A nanobody against Pseudomonas ribosomal protein L9

Our starting design is a nanobody that lies across a loop-rich face of the 50S ribosomal protein L9 from Pseudomonas. Structures and binding outcomes here are all computed, with no experiment behind them.

The target: DSRAAQLAELEVTITATAGDEGKLFGSIGTHDIADALTASGVEVQKSEVRLPNGTIRNVGEFDVAVHLHAEVEATVRVVVVAA

The starting nanobody, numbered sequentially rather than by an antibody scheme: QVKLEESGGGSVQAGGSLRLSCAASGHIGRRITWGWFRQVPGKEREGVARIDVDDGDTWYADSVRDRFTISQDNAKNTVYLQMNSLKLEDTAIYYCTLVGEDESDPGDYYMVWGQGTQVTVSS

Co-folded model of the target and the binder:
């Protein structure tokens, strides 16, 4: 899948409101990540994004799995920064 | 479907106080975080205060620290913002938010916004 090759080289940055310790006012879930990837040029649905430990609640760098097909998976770097 | 209803906004002279309320109704799943944001026309919304439902941990923007107090009443599904020593620069539309968990879609949370309530501080 050509999307897997595109995702392997992709890093997306998501800006969110955070407190002084880096904890978010909201959360970054599968939908937010899919939207960021789609906006960067690779069409991804939230059902393809995997967050087995739940949503992201802090600023930082996260490696997120994207399941494109039953046996095709890519990992994308998601950077969450404070607004 | 969760709905948030703000109340308590209005006009007040500088140095005065107002208390905003925001009540949640509908199918409220597990509540995670209440927040208050504000927006001055022409500017981005900014976070004002946040309270975590489970442990009561709070956060305040520097511009309102020691003047505003966020609190919650779990029995009424309500969050409050007590605003004391109001200044002209506190004039804005204030929005409450609720972050909640949807157990049917793991890794997905919802964030709901109120319609906003105007706070106007005059000299």
């Amino acid at each position: 899948d050509s999307r897997a090759a595109q995702l392997a080289e992709l890093e997306v940055t998501i800006t969110a409101t955070a407190g002084d310790e880096g904890k978010l006012f909201g959360s970054i879930g599968t939908h937010d990540i899919a939207d960021a990837l789609t906006a960067s040029g690779v069409e991804v649905q939230k059902s393809e994004v995997r967050l087995p430990n739940g949503t992201i609640r802090n600023v930082g760098e996260f490696d997120v799995a994207v399941h494109l097909h039953a046996e095709v998976e890519a990992t994308v770097r998601v950077v969450v920064v404070a607004a | 479907q969760v709905k948030l209803e703000e109340s308590g906004g209005g006009s007040v002279q500088a140095g005065g106080s107002l208390r905003l309320s925001c009540a949640a109704s509908g199918h409220i799943g597990r509540r995670i975080t209440w927040g208050w944001f504000r927006q001055v026309p022409g500017k981005e919304r900014e976070g004002v205060a946040r309270i975590d439902v489970d442990d009561g941990d709070t956060w305040y923007a520097d511009s309102v620290r020691d003047r505003f107090t966020i609190s919650q009443d779990n029995a009424k599904n309500t969050v409050y913002l007590q605003m004391n020593s109001l200044k002209l620069e506190d004039t804005a539309i204030y929005y409450c938010t609720l972050v909640g968990e949807d157990e049917s879609d793991p890794g997905d949370y919802y964030m709901v916004w109120g319609q906003g309530t105007q706070v106007t501080v005059s000299s």

The binder's framework residue Phe37 and CDR2 gather around target Phe25, with salt bridges to Glu21 and Lys23 nearby. CDR1 reaches target Arg57, while CDR3 covers target Gly26 and Ser27 and offers Asp105 and Asp108 to Lys46. Mutations are always in the binder, and each mutant is compared with the baseline, the best design so far.

We begin with Thr33Ser in CDR1, where threonine hydrogen-bonds to target Arg57. Predicted affinity is reduced, and the mutant finds no reliable pose. Serine keeps the hydroxyl, so the methyl group may matter in this setting.

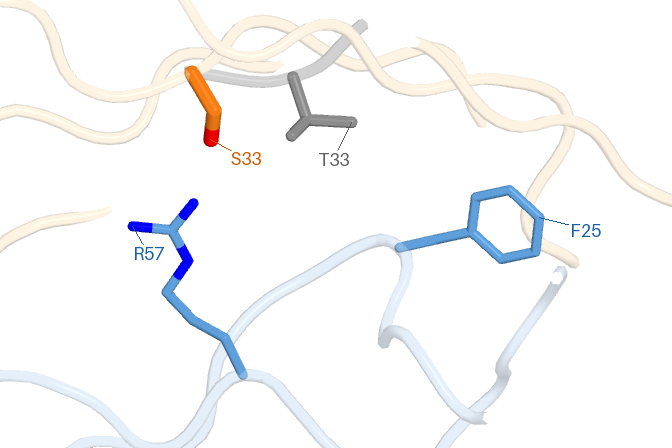
Thr33Ser near target Phe25 and Arg57, with the old side chain gray, the new one orange and target residues blue. Here and below, any dashes link polar atoms that lie close in one sampled model; only those that persist from model to model count as bonds in the text.

Val99Leu changes a CDR3 residue that rests against target Gly26. With leucine in place, the binder is predicted to underperform the baseline. Its placement is uncertain; perhaps a longer hydrocarbon fits poorly so near the target's backbone.

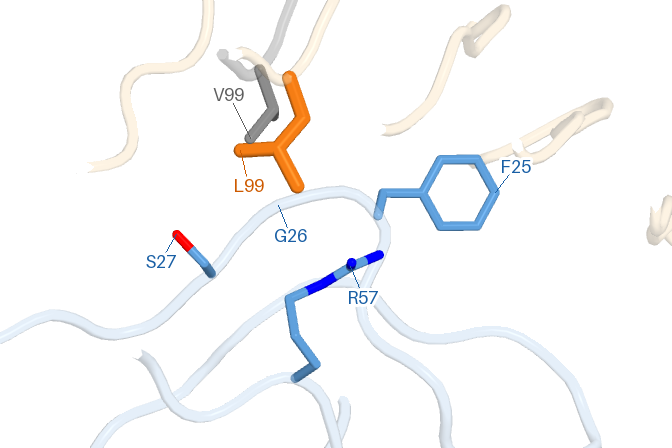
Val99Leu beside target Phe25, Gly26, Ser27 and Arg57.

Arg50Asp replaces a CDR2 arginine that pairs with target Glu21, bonds to the Lys23 backbone and leans on Lys23 and Phe25. The prediction places it below the baseline, with no dependable pose. A short acid probably covers Phe25 poorly and may repel Glu21.

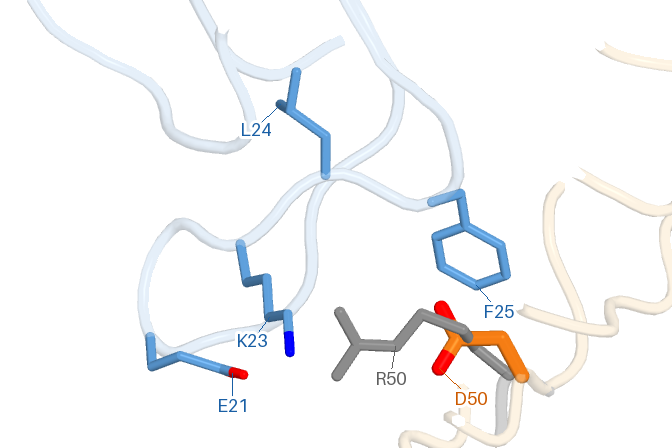
Arg50Asp, overlaid on the earlier pose, with target Glu21, Lys23 and Phe25.

Arg50Asn changes that same arginine, together with Tyr109Ile in CDR3, where tyrosine lies against target Ser27 and Thr55. Predicted binding is diminished. No convincing complex emerges, and we cannot separate the two effects.

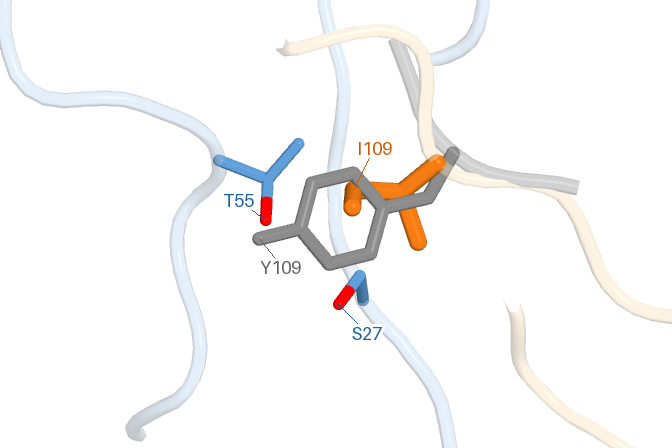
Tyr109Ile, overlaid on the earlier pose, with target Ser27 and Thr55.

Gly107Arg and Tyr109Arg replace that tyrosine and a glycine that grazes target Thr30, Leu51 and their neighbors. This variant's modelled binding falls short of the baseline. The pose is unresolved, and added positive charge may be unwelcome between target Lys46 and Arg57.

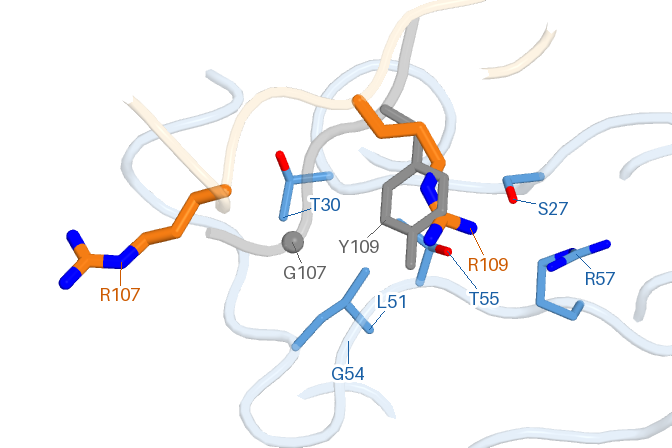
Gly107Arg and Tyr109Arg, overlaid on the earlier pose, near target Ser27, Thr30, Leu51 and Thr55.

Ile32Val trims a residue that only brushes target Arg57, while Arg50Asp again replaces the arginine beside target Glu21 and Phe25. Predicted affinity is reduced, without a trustworthy pose. Arg50Asp did that alone, so we learn little about the valine.

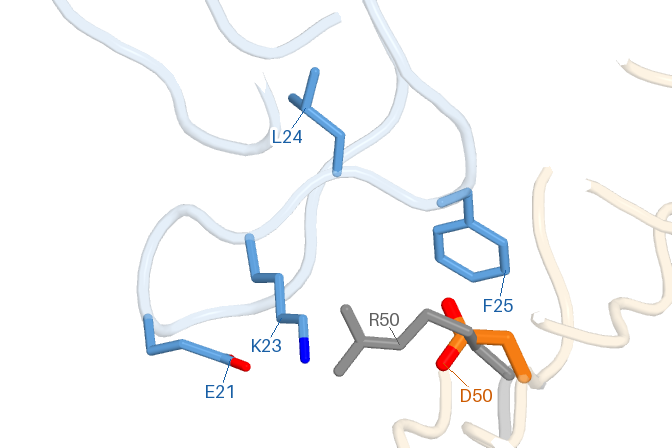
Arg50Asp, overlaid on the earlier pose, beside target Glu21, Lys23 and Phe25.

Tyr109Trp enlarges the ring lying against target Ser27 and Thr55. With tryptophan in place, the binder is expected to trail the baseline. It does not dock convincingly, suggesting that extra bulk suits this polar patch poorly.

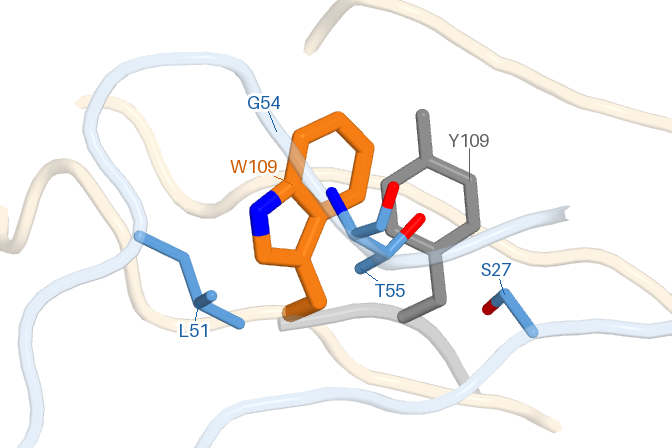
Tyr109Trp near target Ser27, Leu51, Gly54 and Thr55.

Thr33Lys, Arg50His and Tyr109Arg together alter the contacts with target Arg57, the Phe25 region and Ser27. The prediction puts this mutant below the baseline. With no credible pose to inspect, we cannot single out a cause.

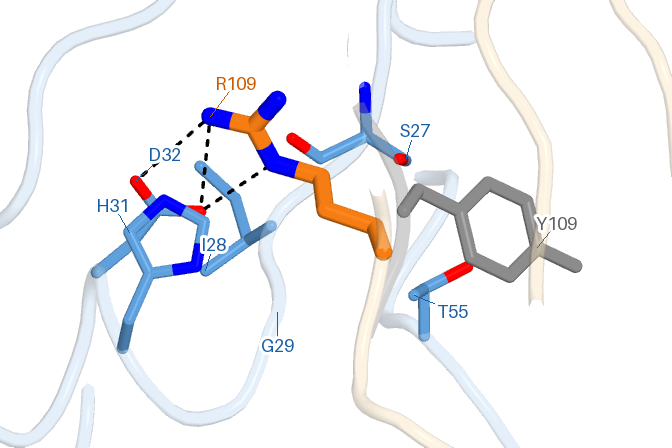
Tyr109Arg near target Ser27, His31, Asp32 and Thr55.

Asp52Gly removes a side chain paired with target Lys23, and Gly107Ala adds a methyl group where glycine skims target Thr30. Predicted binding is roughly preserved. Gly52 makes no lasting contact, but binder Asp57 takes over the salt bridge, perhaps compensating, and Ala107 bonds to target Thr30 backbone to backbone. We keep the starting design.

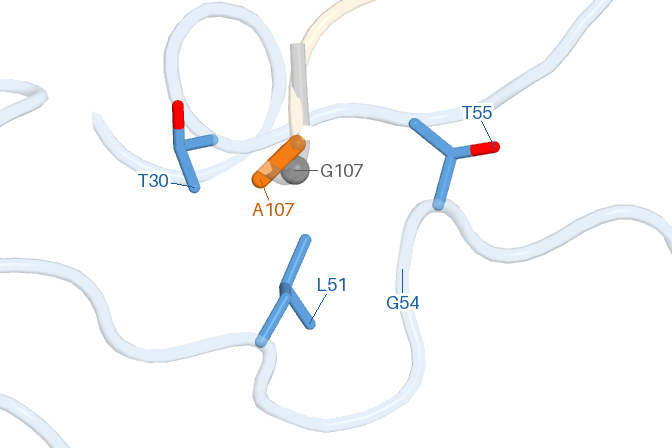
Gly107Ala near target Thr30, Leu51, Gly54 and Thr55.

Asp57Gly changes a residue with no regular partner in the baseline, and Tyr109Asn replaces the ring against target Ser27 and Thr55. This variant's predicted binding surpasses the baseline, and we carry both mutations forward. Asn109 stays against Thr55 and hydrogen-bonds to target Asp32 and to Ser27's side chain and backbone. A compact amide plausibly suits this polar surface, though Gly57, without making contact, could also contribute.

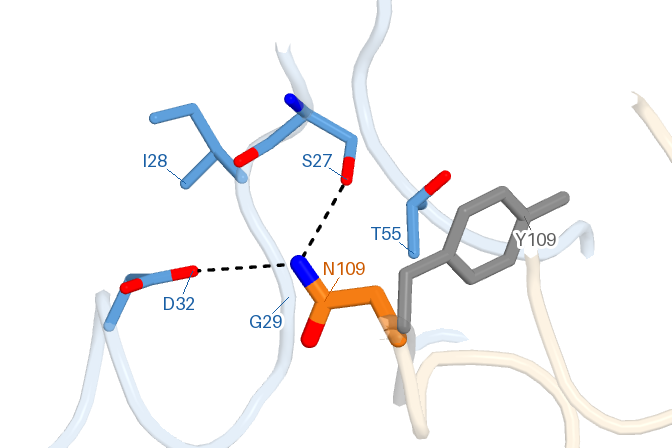
Tyr109Asn among target Ser27, Gly29, Asp32 and Thr55.

Arg50Ser, Asp52Glu and Gly107Asp change the arginine over target Phe25, the acid paired with target Lys23 and a glycine now bonded to target Thr30. Predicted affinity is reduced. Glu52 bridges target Lys23 and Arg57, and Asp107 reaches Leu51. But Ser50 retains only the Phe25 contact, and binder Trp59 loses target Asp20 and Glu21; those losses may outweigh the gains.

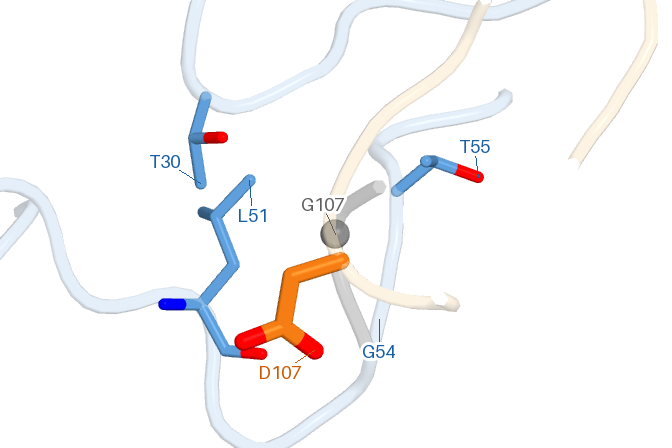
Gly107Asp near target Thr30, Leu51, Gly54 and Thr55.

Now Asp52Glu comes alone, lengthening the partner of target Lys23. With it in place, the binder is predicted to roughly match the baseline, which we keep. Glu52 touches Lys23 without a salt bridge, while Asn109 gains a bond to target His31. The neutral result suggests that the previous setback came from the other mutations or the combination.

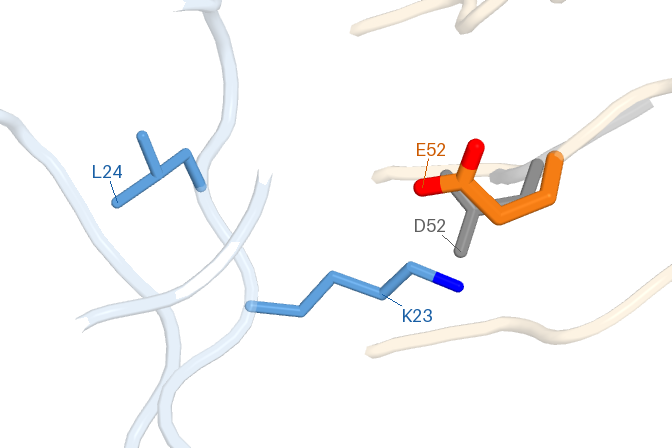
Asp52Glu beside target Lys23 and Leu24.

Ile32Leu changes a residue now out of contact, Arg50Trp replaces the arginine paired with target Glu21, and Trp59Leu replaces a ring touching target Gly19, Asp20, Glu21 and Phe25. The prediction places this mutant above the baseline, so all three stay. Trp50 meets target Thr17 and Phe25, Leu59 also touches Phe25, and Leu32 grazes Arg57. Binder Thr33 gains target Phe25 and Gly26 as Phe37 loses its contacts. Better nonpolar packing around Phe25 may repay the lost salt bridge, though no mutation is isolated.

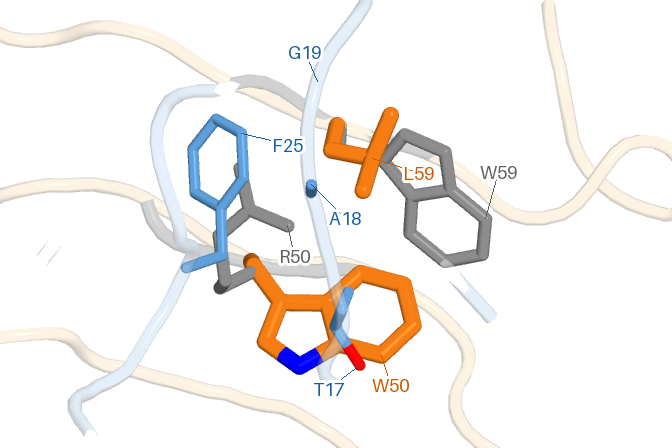
Arg50Trp and Trp59Leu, with the old binder overlaid on the new pose, near target Thr17, Gly19 and Phe25.

Arg31Ile, Leu59Trp and Asp108Gly replace an arginine close to the like-charged target Arg57, the leucine on target Phe25 and the acid paired with target Lys46. Predicted binding is diminished. Ile31 loses contact, Trp59 merely brushes target Gly19, and Gly108 cannot form the salt bridge. Relieving a repulsion apparently does not cover these losses.

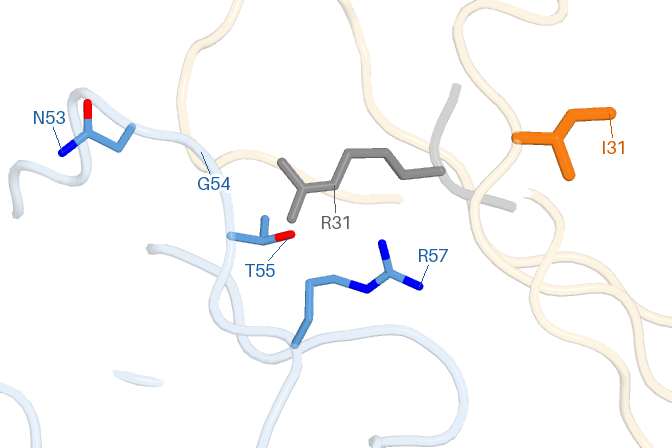
Arg31Ile near target Asn53, Thr55 and Arg57.

Arg31His, Thr33Arg and Gly57Ala alter that same arginine, the threonine against target Phe25 and Gly26, and a glycine skimming Phe25. This variant's modelled binding falls far below the baseline. The pose shifts, His31 and Ala57 contribute little contact, and binder Asp52 and Asp55 lose their bridges to target Lys23. Arg33 presses against target Arg57, a repulsion that may drive the disruption.

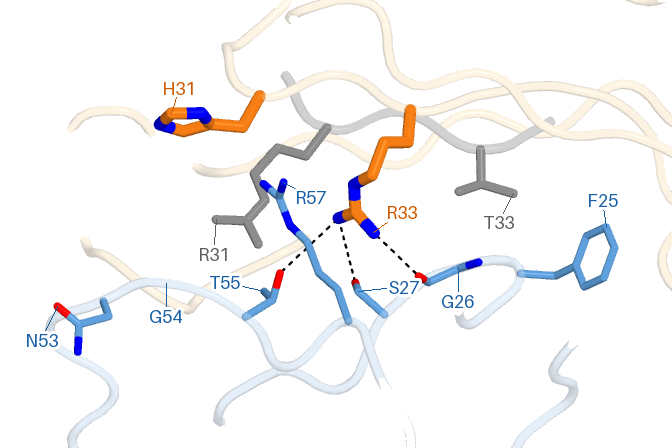
Thr33Arg and Arg31His near target Phe25, Gly26 and Arg57.

Val99Asp puts an acid where valine rests against target Gly26. Predicted affinity is improved, and this becomes the baseline. Asp99 keeps that contact and hydrogen-bonds to both the backbone and side chain of target Ser27. Set beside the earlier leucine, this suggests that the site rewards a short hydrogen-bond acceptor over more hydrocarbon.

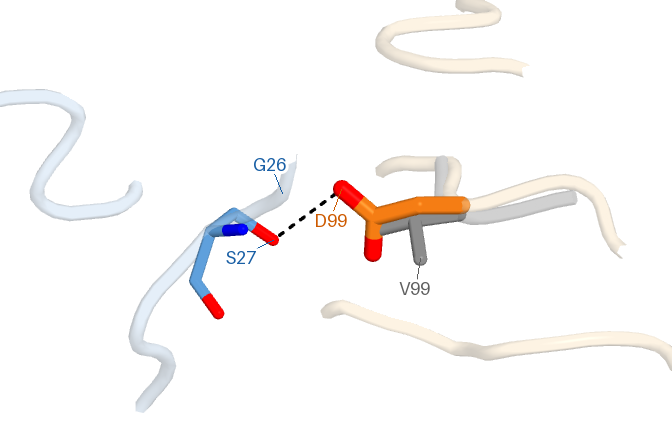
Val99Asp beside target Gly26 and Ser27.

Asp54Arg changes a residue with no persistent contact, and Gly57Asp restores the original acid where glycine grazes target Phe25. With both in place, the binder is predicted to underperform the baseline. Arg54 finds no partner, Asp57 pairs with target Lys23, and binder Glu101 loses a bond to target Thr55. The contacts do not clearly explain the decline.

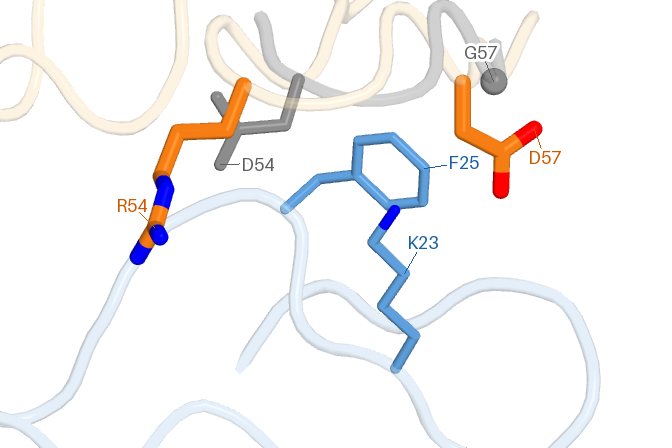
Gly57Asp and Asp54Arg with target Lys23 and Phe25.

Thr33Ser, Gly107Ser and Met111Ile change the threonine contacting target Phe25 and Gly26, the glycine bonded to target Thr30 and a methionine with no stable contact. The prediction places this mutant above the baseline, and we keep all three. The pose shifts, returning binder Phe37 to target Thr17 and Phe25. Ser107 holds Thr30 and adds packing and a hydrogen bond with target Leu51, a plausible source of the gain, while Ser33 makes only glancing contacts and Ile111 no steady ones. Thr33Ser lowered predicted binding on its own, so its companions or the changed background seem to matter.

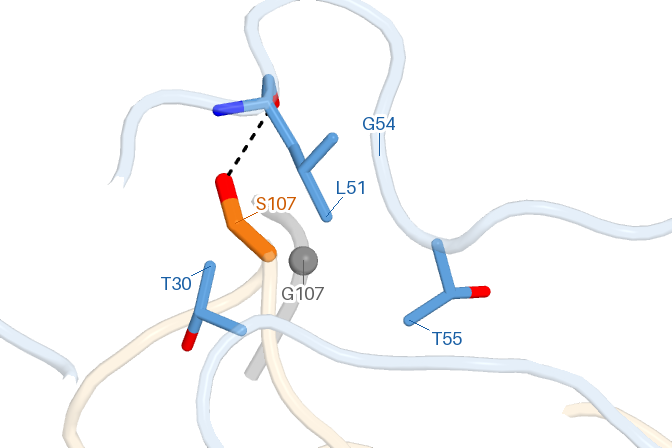
Gly107Ser among target Thr30, Leu51, Gly54 and Thr55.

Trp50Arg replaces the ring on target Phe25 and Gly26. With it come Asp108Gly, at an acid engaging target Gly29 through His31 and Lys46, and Asn109Gly, at the amide bonded to target Ser27 and Gly29. Predicted binding is greatly diminished. Arg50 still touches Phe25 but approaches target Arg57, the glycines make only faint contacts, and binder Asp99 loses its bond to the Ser27 backbone. Dismantling CDR3's polar network probably accounts for much of the fall.

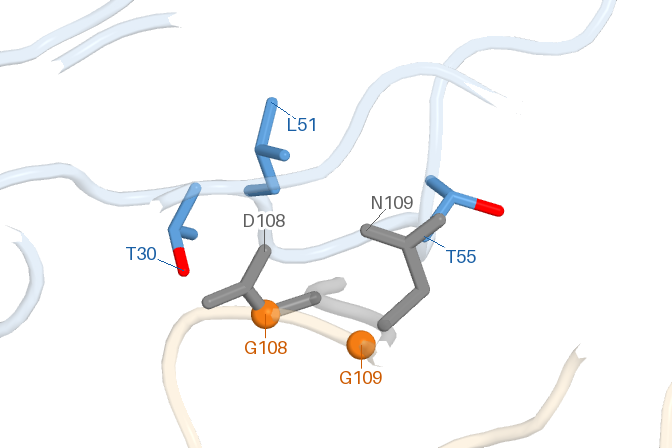
Asp108Gly and Asn109Gly, with the old binder overlaid on the new pose, near target Thr30, Leu51 and Thr55.

The best design overall carries Ile32Leu, Thr33Ser, Arg50Trp, Asp57Gly, Trp59Leu, Val99Asp, Gly107Ser, Tyr109Asn and Met111Ile. It is predicted to bind far better than the start, with a confidently modelled interface.

Its sequence: QVKLEESGGGSVQAGGSLRLSCAASGHIGRRLSWGWFRQVPGKEREGVAWIDVDDGGTLYADSVRDRFTISQDNAKNTVYLQMNSLKLEDTAIYYCTLDGEDESDPSDNYIVWGQGTQVTVSS

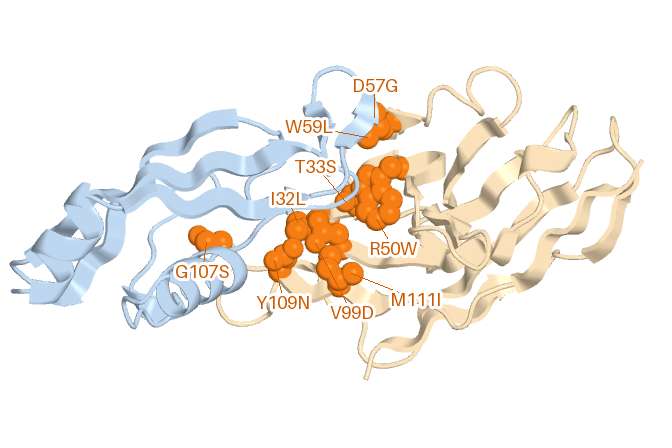
The final complex, with the target pale blue, the binder pale orange and side chains that differ from the start as orange spheres.

So what does this target want? Around its Phe25, the predictions favor a nonpolar cradle of binder Phe37, Trp50 and Leu59. Along its stretch from Gly26 to His31, they favor compact polar side chains that can bond to exposed backbone: binder Asp99, Asp105, Ser107, Asp108 and Asn109, with Ser107 also reaching target Leu51. Complementary charges complete the interface, with binder Asp52 meeting target Lys23 and Arg57, Asp108 meeting Lys46, and Arg65 meeting Asp20, although binder Asp62 remains near that same target acid.

The predictions discourage small polar residues at binder position 50, bulky or greasy replacements at 99 and 109, glycine at 108, and new positive charge near target Arg57. Much of this rests on combined mutations, so the overall pattern is firmer than the case for most individual residues.